Engineer: The target is a phage tail assembly protein from Betaproteobacteria, possibly just one domain of it. Target sequence: MQEMIKLSTAIKLNDVLVNQLQLREPTVGDQLDVQVLGKSDAEREQLMFARLCDCAPNDLRQLTLRDYKKLQDAYFRLLSDDREP
The binder is a nanobody, numbered straight along its chain. Starting binder sequence: QVQLQESGGGLVQAGGSLRLSCAASRSISRLRSLNWYRQPPGMQRELVATINYLGFTDYADSVKGRFTISRDRARNTVYLQMNSLKPEDTGVYYCNAALTEVPLSDGDQYWGQGTQVTVSS

Co-folded model of the target and the binder:
């Protein structure tokens, strides 16, 4: 599963300007890896979103807070649809 | 505005276990953080465990390896599993929620009434 996020302000990934990000569904492996790799809530948040967008953590520093909120909302949409009994 | 209600406290012998629960009056899925604090007799309230909105956890050094914070988003409940309890774990345990809609901000904090945990030697 993944969700496309349109950016209001383009950012640069690998020397290419992009106006969208693809956010994949997080796995248990992602959660466990990031819990160990990150040393703070801020670092873990950055690591998780970077993993899900397949980019470097510092790349996400280019996002406006408006576009960052879109990322957060997409994250919750990917988690909320799935497995209600 | 969120209301928090703790339960699960009580008297337990050293080495024993307890599970605390904190029921929230609204969805906990987007709360910035959910926290357990404790206040030992005659001491200041201290942070014990936290779980943030992405599900990452942190613990006070004194409880690492013995306590586990978790949440059940469907039941709007956060838990503290306390194993290998020691007399120094005695105190009133408080549930706390930080609520914000602003990215990367902590927001307002809300507190439960507290539940007493007493560990006898």
């Amino acid at each position: 599963m993944q969700e496309m996020i349109k950016l209001s302000t383009a950012i640069k990934l690998n020397d290419v300007l992009v106006n969208q990000l693809q956010l994949r569904e997080p796995t248990v492996g992602d959660q466990l890896d990031v819990q160990v790799l990150g040393k703070s809530d801020a670092e873990r948040e950055q690591l998780m979103f970077a993993r899900l967008c397949d980019c470097a953590p510092n790349d996400l520093r280019q996002l406006t807070l408006r576009d960052y909120k879109k990322l957060q909302d997409a994250y919750f949409r990917l988690l909320s649809d799935d497995r209600e009994p | 505005q969120v209301q928090l209600q703790e339960s699960g406290g009580g008297l337990v012998q050293a080495g024993g276990s307890l599970r605390l629960s904190c029921a929230a009056s609204r969805s906990i899925s987007r709360l910035r953080s959910l926290n357990w604090y404790r206040q030992p007799p005659g001491m200041q309230r201290e942070l014990v465990a936290t779980i943030n909105y992405l599900g990452f956890t942190d613990y006070a050094d004194s409880v690492k390896g013995r306590f586990t914070i978790s949440r059940d988003r469907a039941r709007n409940t956060v838990y503290l599993q306390m194993n290998s309890l020691k007399p120094e774990d005695t105190g009133v345990y408080y549930c706390n929620a930080a609520l914000t809609e602003v990215p990367l901000s902590d927001g307002d904090q809300y507190w439960g009434q507290g539940t007493q945990v007493t560990v006898s030697s």
Where does it sit on the target?

Analyst: Mostly on helices. The target offers greasy and aromatic side chains (Val34, Met48, Phe49, Tyr68, Tyr75, Phe76) among charged ones (Asp41, Arg44, Glu45). In the starting pose, binder CDR2 does most of the work: Tyr53, Leu54 and Phe56 lie against this surface, while Asp58 forms a salt bridge with target Arg44. CDR1 adds Arg30 and Arg32, and CDR3 adds Pro103 and Leu104. The poses and the rankings alike are computed by a model; nothing here is measured, so real binding remains unknown.

Engineer: The start is the current lead. The first variant combines four CDR2 swaps, Asn52Pro + Tyr53Arg + Gly55Ile + Phe56Ile. How does it do?

Analyst: It ranks far worse, so the lead stands. In the lead, Phe56 rests on target Gln31, Val34, Gln35, Arg44 and Met48; Tyr53 hydrogen-bonds to Glu45 and Gln72; Asn52 touches Asp41; and Gly55 uses its backbone to bond Gln31. The variant's own pose is too uncertain to read. One likely factor is that Ile56 lacks the broad ring of Phe56.

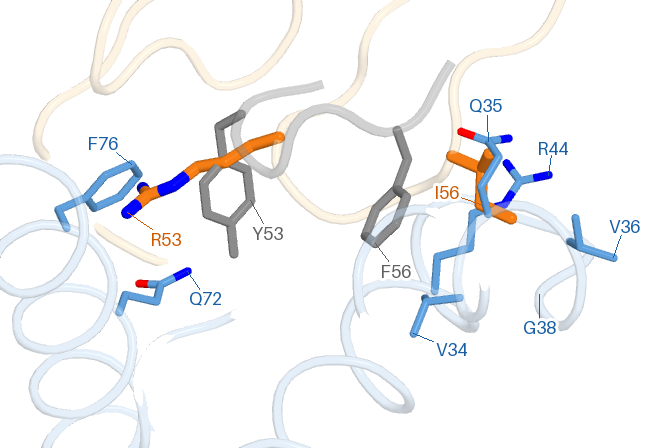
Phe56Ile and Tyr53Arg near target Val34, Gln35, Arg44, Gln72 and Phe76, laid onto the earlier design's pose; old side chains gray, new ones orange, target residues blue. The close-ups each come from a single predicted structure, whose polar contacts are dashed; the text counts only contacts that most of the models share.

Engineer: Next, Ser29Asn + Arg32Glu in CDR1 with Leu54Ile in CDR2?

Analyst: This one is expected to be a far weaker binder and isn't kept. Arg32 had a salt bridge with target Glu45, Leu54 sat against Glu45, Phe49 and Tyr75, and Ser29 made only slight contact with Phe76. The new contacts can't be placed reliably, but Glu32 would probably set a negative charge near negative Glu45.

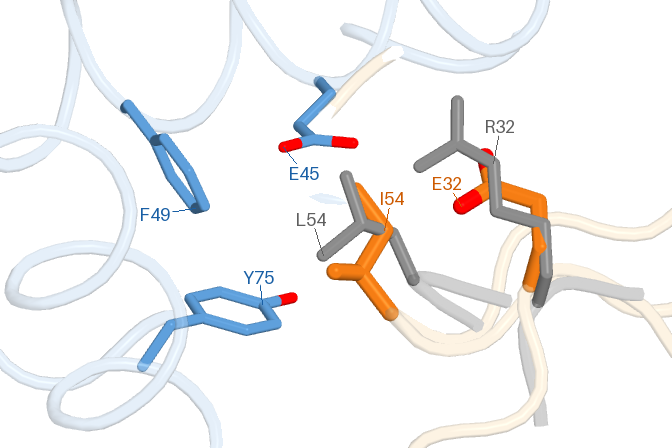
Leu54Ile and Arg32Glu near target Glu45, Phe49 and Tyr75.

Engineer: And Ser29Asn + Arg30Lys + Leu54Lys + Gly55Gln?

Analyst: It ranks far lower, and the lead is unchanged. Arg30 had paired with target Asp73 and lain along Phe76, a role Lys30 could partly share. Leu54 is the more suspect position: lysine would bring a charge to a spot lined by Phe49 and Tyr75. That is inference, since the model gives no dependable pose and the swaps came together.

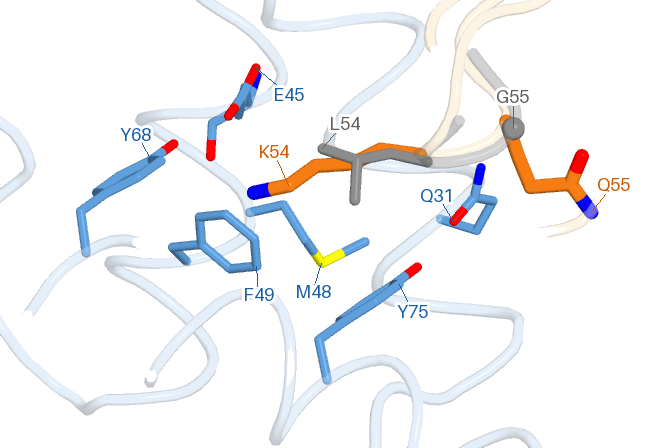
Leu54Lys and Gly55Gln near target Gln31, Glu45, Met48, Phe49 and Tyr75, laid onto the earlier design's pose.

Engineer: What about Arg30Leu + Tyr53Leu + Pro103His, one swap in each CDR?

Analyst: Again far worse, and dropped. Tyr53 had contacted target Glu45 and Phe76 as well as bonding to Glu45 and Gln72, and Pro103 had touched Tyr68 and Lys69. Leu53 offers neither an aromatic ring nor a polar group, which may be part of the cost, though the new arrangement is unresolved.

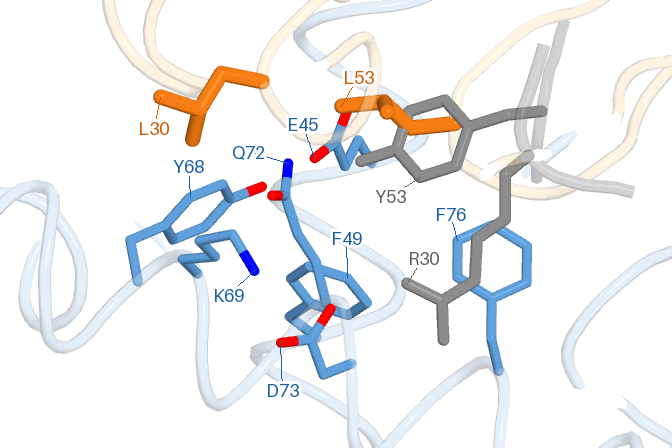
Tyr53Leu and Arg30Leu near target Glu45, Gln72, Asp73 and Phe76.

Engineer: Now Asn52Ser + Tyr53Phe in CDR2, plus Leu99Arg + Glu101Phe in CDR3?

Analyst: The variant ranks far below the current lead, which carries on. Phe53 keeps the ring of Tyr53 but not its hydroxyl. Leu99 had no steady contact with the target, and Glu101 only grazed Lys69. Without a trustworthy pose, the contacts don't say which of the four swaps matters most.

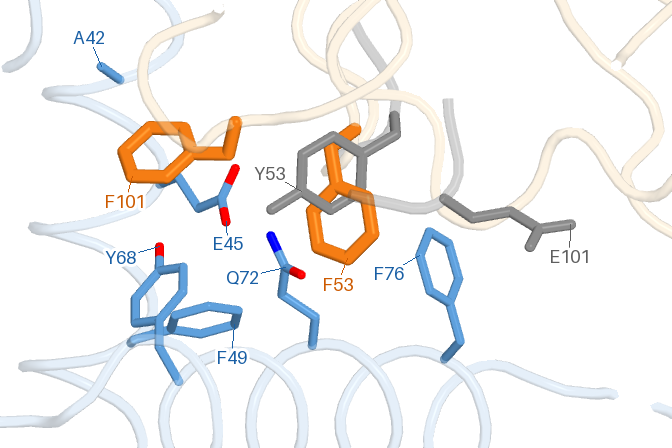
Tyr53Phe and Glu101Phe near target Ala42, Glu45, Phe49, Tyr68, Gln72 and Phe76.

Engineer: Then Arg32Glu + Leu54Val + Gly55Arg?

Analyst: Much weaker binding is predicted, so none of these swaps carries forward. The Arg32 salt bridge to target Glu45 is at stake once more, along with Leu54's contacts and Gly55's backbone bond to Gln31. Like charges at Glu32 and Glu45 are a plausible problem, although the bulk of Arg55 can't be ruled out.

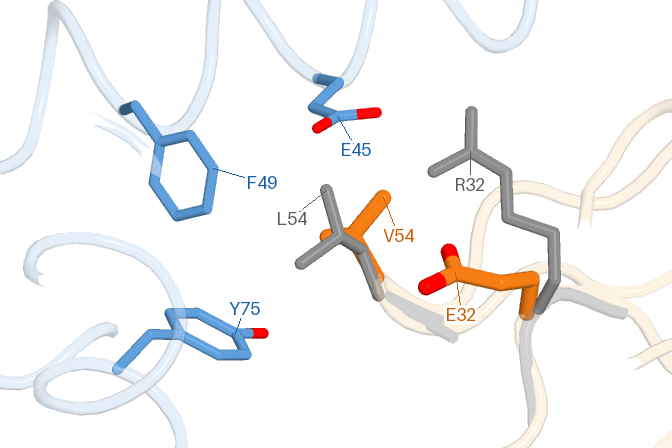
Leu54Val and Arg32Glu near target Glu45, Phe49 and Tyr75, laid onto the earlier design's pose.

Engineer: How about Arg30Asp + Tyr53Leu + Leu54Gly + Asp58Glu?

Analyst: That ranks far worse and leaves the lead as it was. Glu58 preserves the negative charge that Asp58 presents to target Arg44. Gly54, however, has no side chain to replace the one Leu54 held against Glu45, Phe49 and Tyr75, a probable loss in a group whose effects can't be separated.

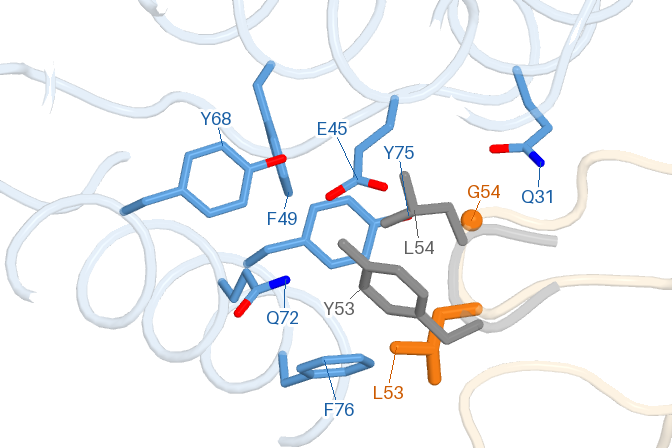
Tyr53Leu and Leu54Gly near target Gln31, Glu45, Phe49, Gln72, Tyr75 and Phe76, laid onto the earlier design's pose.

Engineer: Next, Arg30His + Tyr53Trp + Leu54Met?

Analyst: This variant ranks better and becomes the current lead, with all three swaps carried forward. His30 still lies on target Phe76 but gives up the salt bridge with Asp73. Trp53 keeps a hydrogen bond to Glu45 and now spreads over Glu45, Phe49, Gln72 and Tyr75. Met54 retains the backbone bond to Gln31 and adds contact with Met48. The larger nonpolar surface at 53 and 54 probably helps, though no variant isolates either swap.

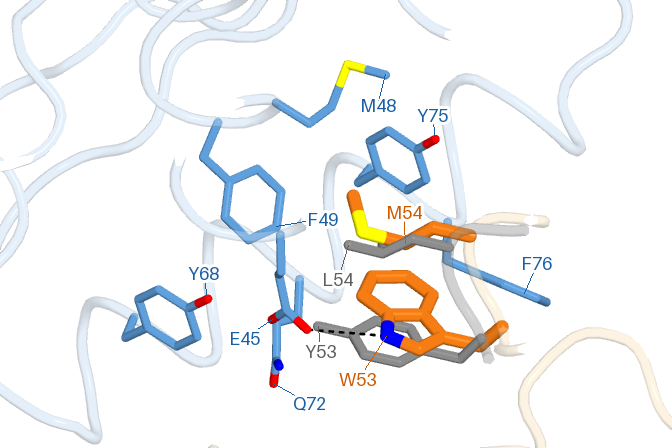
Tyr53Trp and Leu54Met near target Glu45, Met48, Phe49, Gln72 and Tyr75.

Engineer: On that new lead, Thr57Ser + Asp58Lys + Glu101Val + Pro103Ala?

Analyst: It is expected to bind far more weakly, and the lead holds. Thr57 bonds to target Gln35 through its backbone, and Asp58 pairs with Arg44 despite sitting near the like-charged Asp41. Lys58 would likely repel Arg44. Ala103 is also smaller than the proline that touches Tyr68 and Lys69, but no reliable pose shows what replaces these contacts.

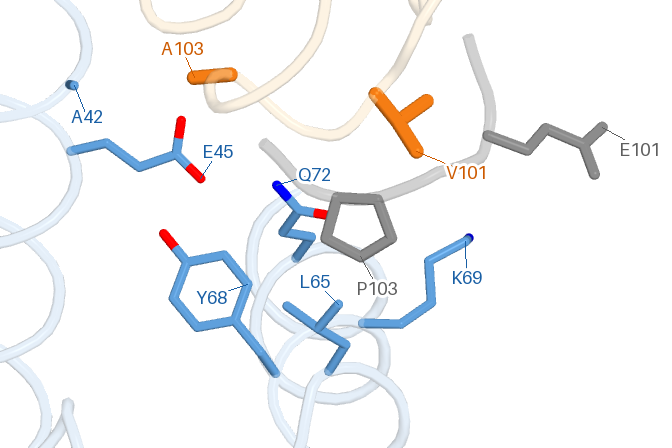
Pro103Ala and Glu101Val near target Ala42, Tyr68, Lys69 and Gln72, laid onto the earlier design's pose.

Engineer: And Arg32Tyr + Ala98Asp + Glu101Leu?

Analyst: It ranks worse, by a plain rather than a large margin, and is set aside. Here the pose is readable. Tyr32 has only slight contact with target Asp41 and Glu45, where Arg32 had a salt bridge to Glu45; losing that charge pairing may explain some of the drop. Position 98 has no steady contact before or after, Leu101 just reaches Gln72, and Pro103 loses Lys69.

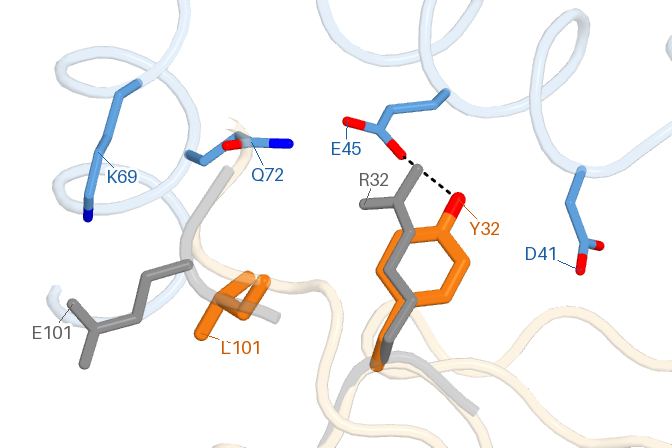
Arg32Tyr and Glu101Leu near target Asp41, Glu45, Lys69 and Gln72.

Engineer: Four neighbors in CDR2 now: Gly55Tyr + Phe56Val + Thr57Asn + Asp58Gln?

Analyst: The ranking falls a long way, and the lead stays put. Phe56 in the lead covers target Gln31, Val34, Gln35 and Arg44, and the much smaller Val56 would probably cover less. Gln58 also lacks the charge that pairs with Arg44. As the pose is unclear, the blame can't be divided.

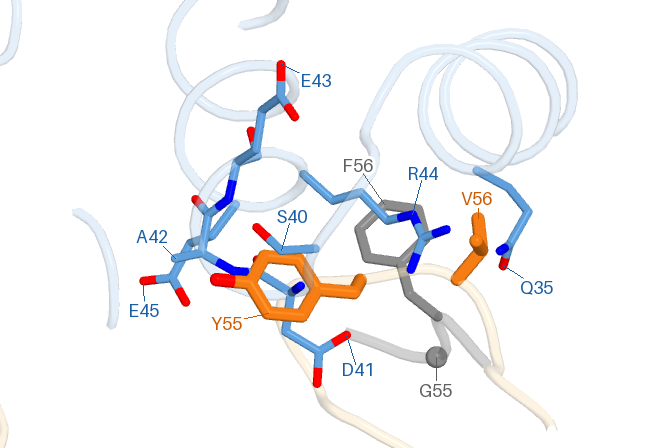
Phe56Val and Gly55Tyr near target Gln35, Asp41, Ala42, Arg44 and Glu45, laid onto the earlier design's pose.

Engineer: What of Phe56Tyr + Thr57Gly + Asp58Tyr + Pro103Leu?

Analyst: Far worse than the current lead, so nothing is adopted. Tyr56 keeps an aromatic ring while adding a hydroxyl. Tyr58, by contrast, removes the negative charge that Asp58 offers target Arg44, which is a reasonable suspect. The model doesn't settle on a pose that would test the idea.

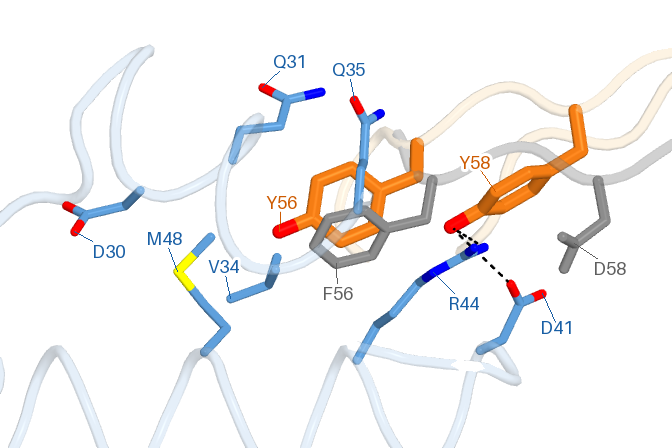
Phe56Tyr and Asp58Tyr near target Gln31, Val34, Gln35, Asp41, Arg44 and Met48.

Engineer: Next, Ser29Phe + Thr57Phe + Ala98Asp + Pro103Phe?

Analyst: It ranks higher and takes over as the current lead, carrying all four swaps. Phe29 stays on target Phe76, Phe57 keeps its backbone bond to Gln35 and gains side-chain contact there, and Phe103 holds Tyr68. Val102 newly touches Ala42, while Asp98 meets nothing steadily. There are losses too: Arg32's salt bridge and Trp53's contacts, both with Glu45. Added aromatic surface may outweigh them, but the contacts don't prove it.

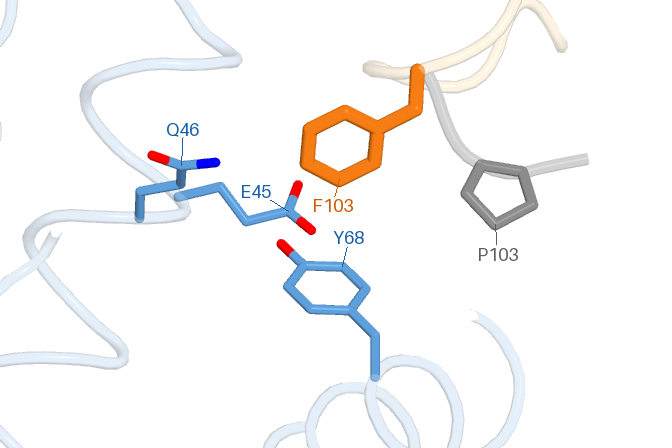
Pro103Phe near target Glu45, Gln46 and Tyr68, with the old binder laid onto the new pose.

Engineer: From there, His30Arg + Trp53Leu + Met54Gly + Phe57Thr?

Analyst: The variant is predicted to be a far weaker binder, and the lead remains. Arg30 and Thr57 restore starting residues; Leu53 and Gly54 do not. Trp53 had lain against target Gln72 and Tyr75, and Met54 against Glu45, Met48, Phe49 and Tyr75. Gly54 probably leaves that last area uncovered, though its pose is unresolved.

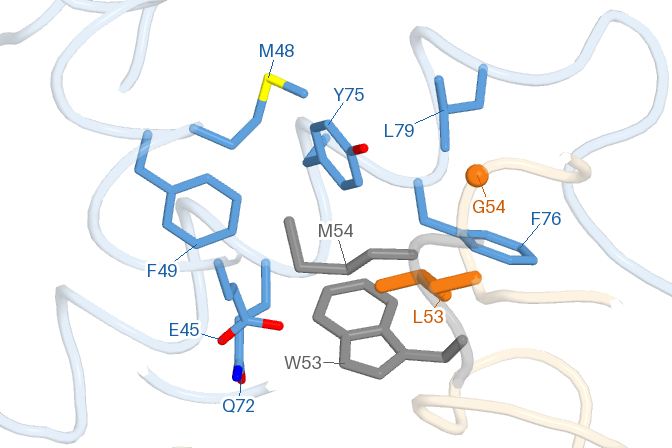
Trp53Leu and Met54Gly near target Glu45, Met48, Phe49, Gln72 and Tyr75.

Engineer: And Trp53Gln + Phe57Tyr + Asp58Trp + Phe103Val?

Analyst: Far lower in rank, so it goes no further. Gln53 is polar and has no ring to set against target Tyr75, a likely weakness. Trp58 gives up the charge facing Arg44, and Val103 is smaller than the phenylalanine on Tyr68. No confident account of the new contacts is available.

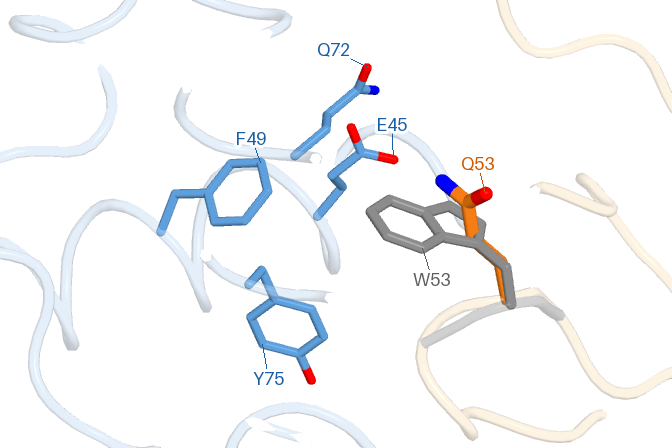
Trp53Gln near target Glu45, Phe49, Gln72 and Tyr75, laid onto the earlier design's pose.

Engineer: Last, Trp53Tyr + Met54Leu + Phe103Pro?

Analyst: This ranks far worse, and the lead is kept. These swaps restore three starting residues, and the pose can be read. Tyr53 regains hydrogen bonds to target Glu45 and Gln72, but Leu54 loses Met48 and Pro103 has no steady contact. Asn52's bond to Asp41 and Val102's contact with Ala42 go as well. The smaller nonpolar surface probably costs more than the hydrogen bonds return.

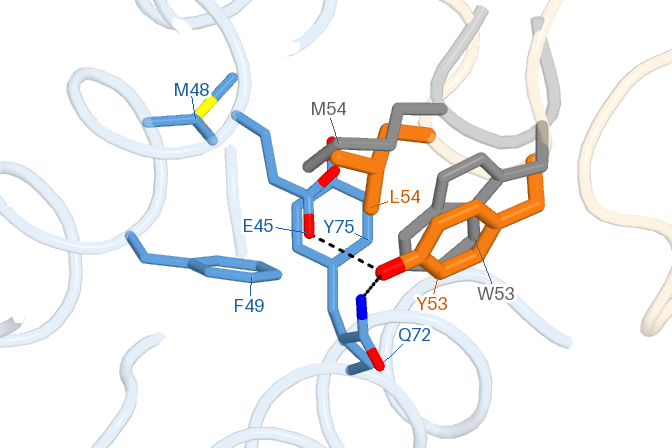
Met54Leu and Trp53Tyr near target Glu45, Met48, Phe49, Gln72 and Tyr75.

Engineer: So which design finishes on top?

Analyst: The one carrying Ser29Phe + Arg30His + Tyr53Trp + Leu54Met + Thr57Phe + Ala98Asp + Pro103Phe. It ranks far better than the start, with moderate confidence in its modelled interface. Final binder sequence: QVQLQESGGGLVQAGGSLRLSCAASRSIFHLRSLNWYRQPPGMQRELVATINWMGFFDYADSVKGRFTISRDRARNTVYLQMNSLKPEDTGVYYCNADLTEVFLSDGDQYWGQGTQVTVSS

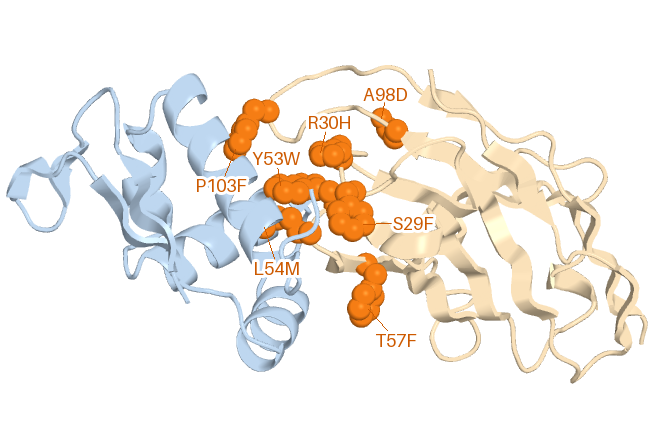
The whole final complex, target pale blue and binder pale orange, with the side chains that differ from the start as orange spheres.

Engineer: What does this target want from a binder?

Analyst: The predictions favor a CDR2-centered interface with broad nonpolar side chains. Tryptophan at 53 and methionine at 54 suit the surface around target Phe49, Gln72 and Tyr75; leucine, glutamine or arginine at 53, and glycine, lysine or a branched side chain at 54, all appear in far weaker variants. Phe56 is best left alone, as is Gly55, whose replacements all sit in losing groups. Asp58 should probably stay to face Arg44. Phenylalanine at 29, 57 and 103 comes with a gain, but as a group, so its separate contributions are unknown. At 30, histidine serves without the salt bridge to Asp73. Avoid glutamate at 32, near Glu45; arginine remains in the best design even though its salt bridge there is lost. Since nearly every swap was tried in company, these are leanings, not rules.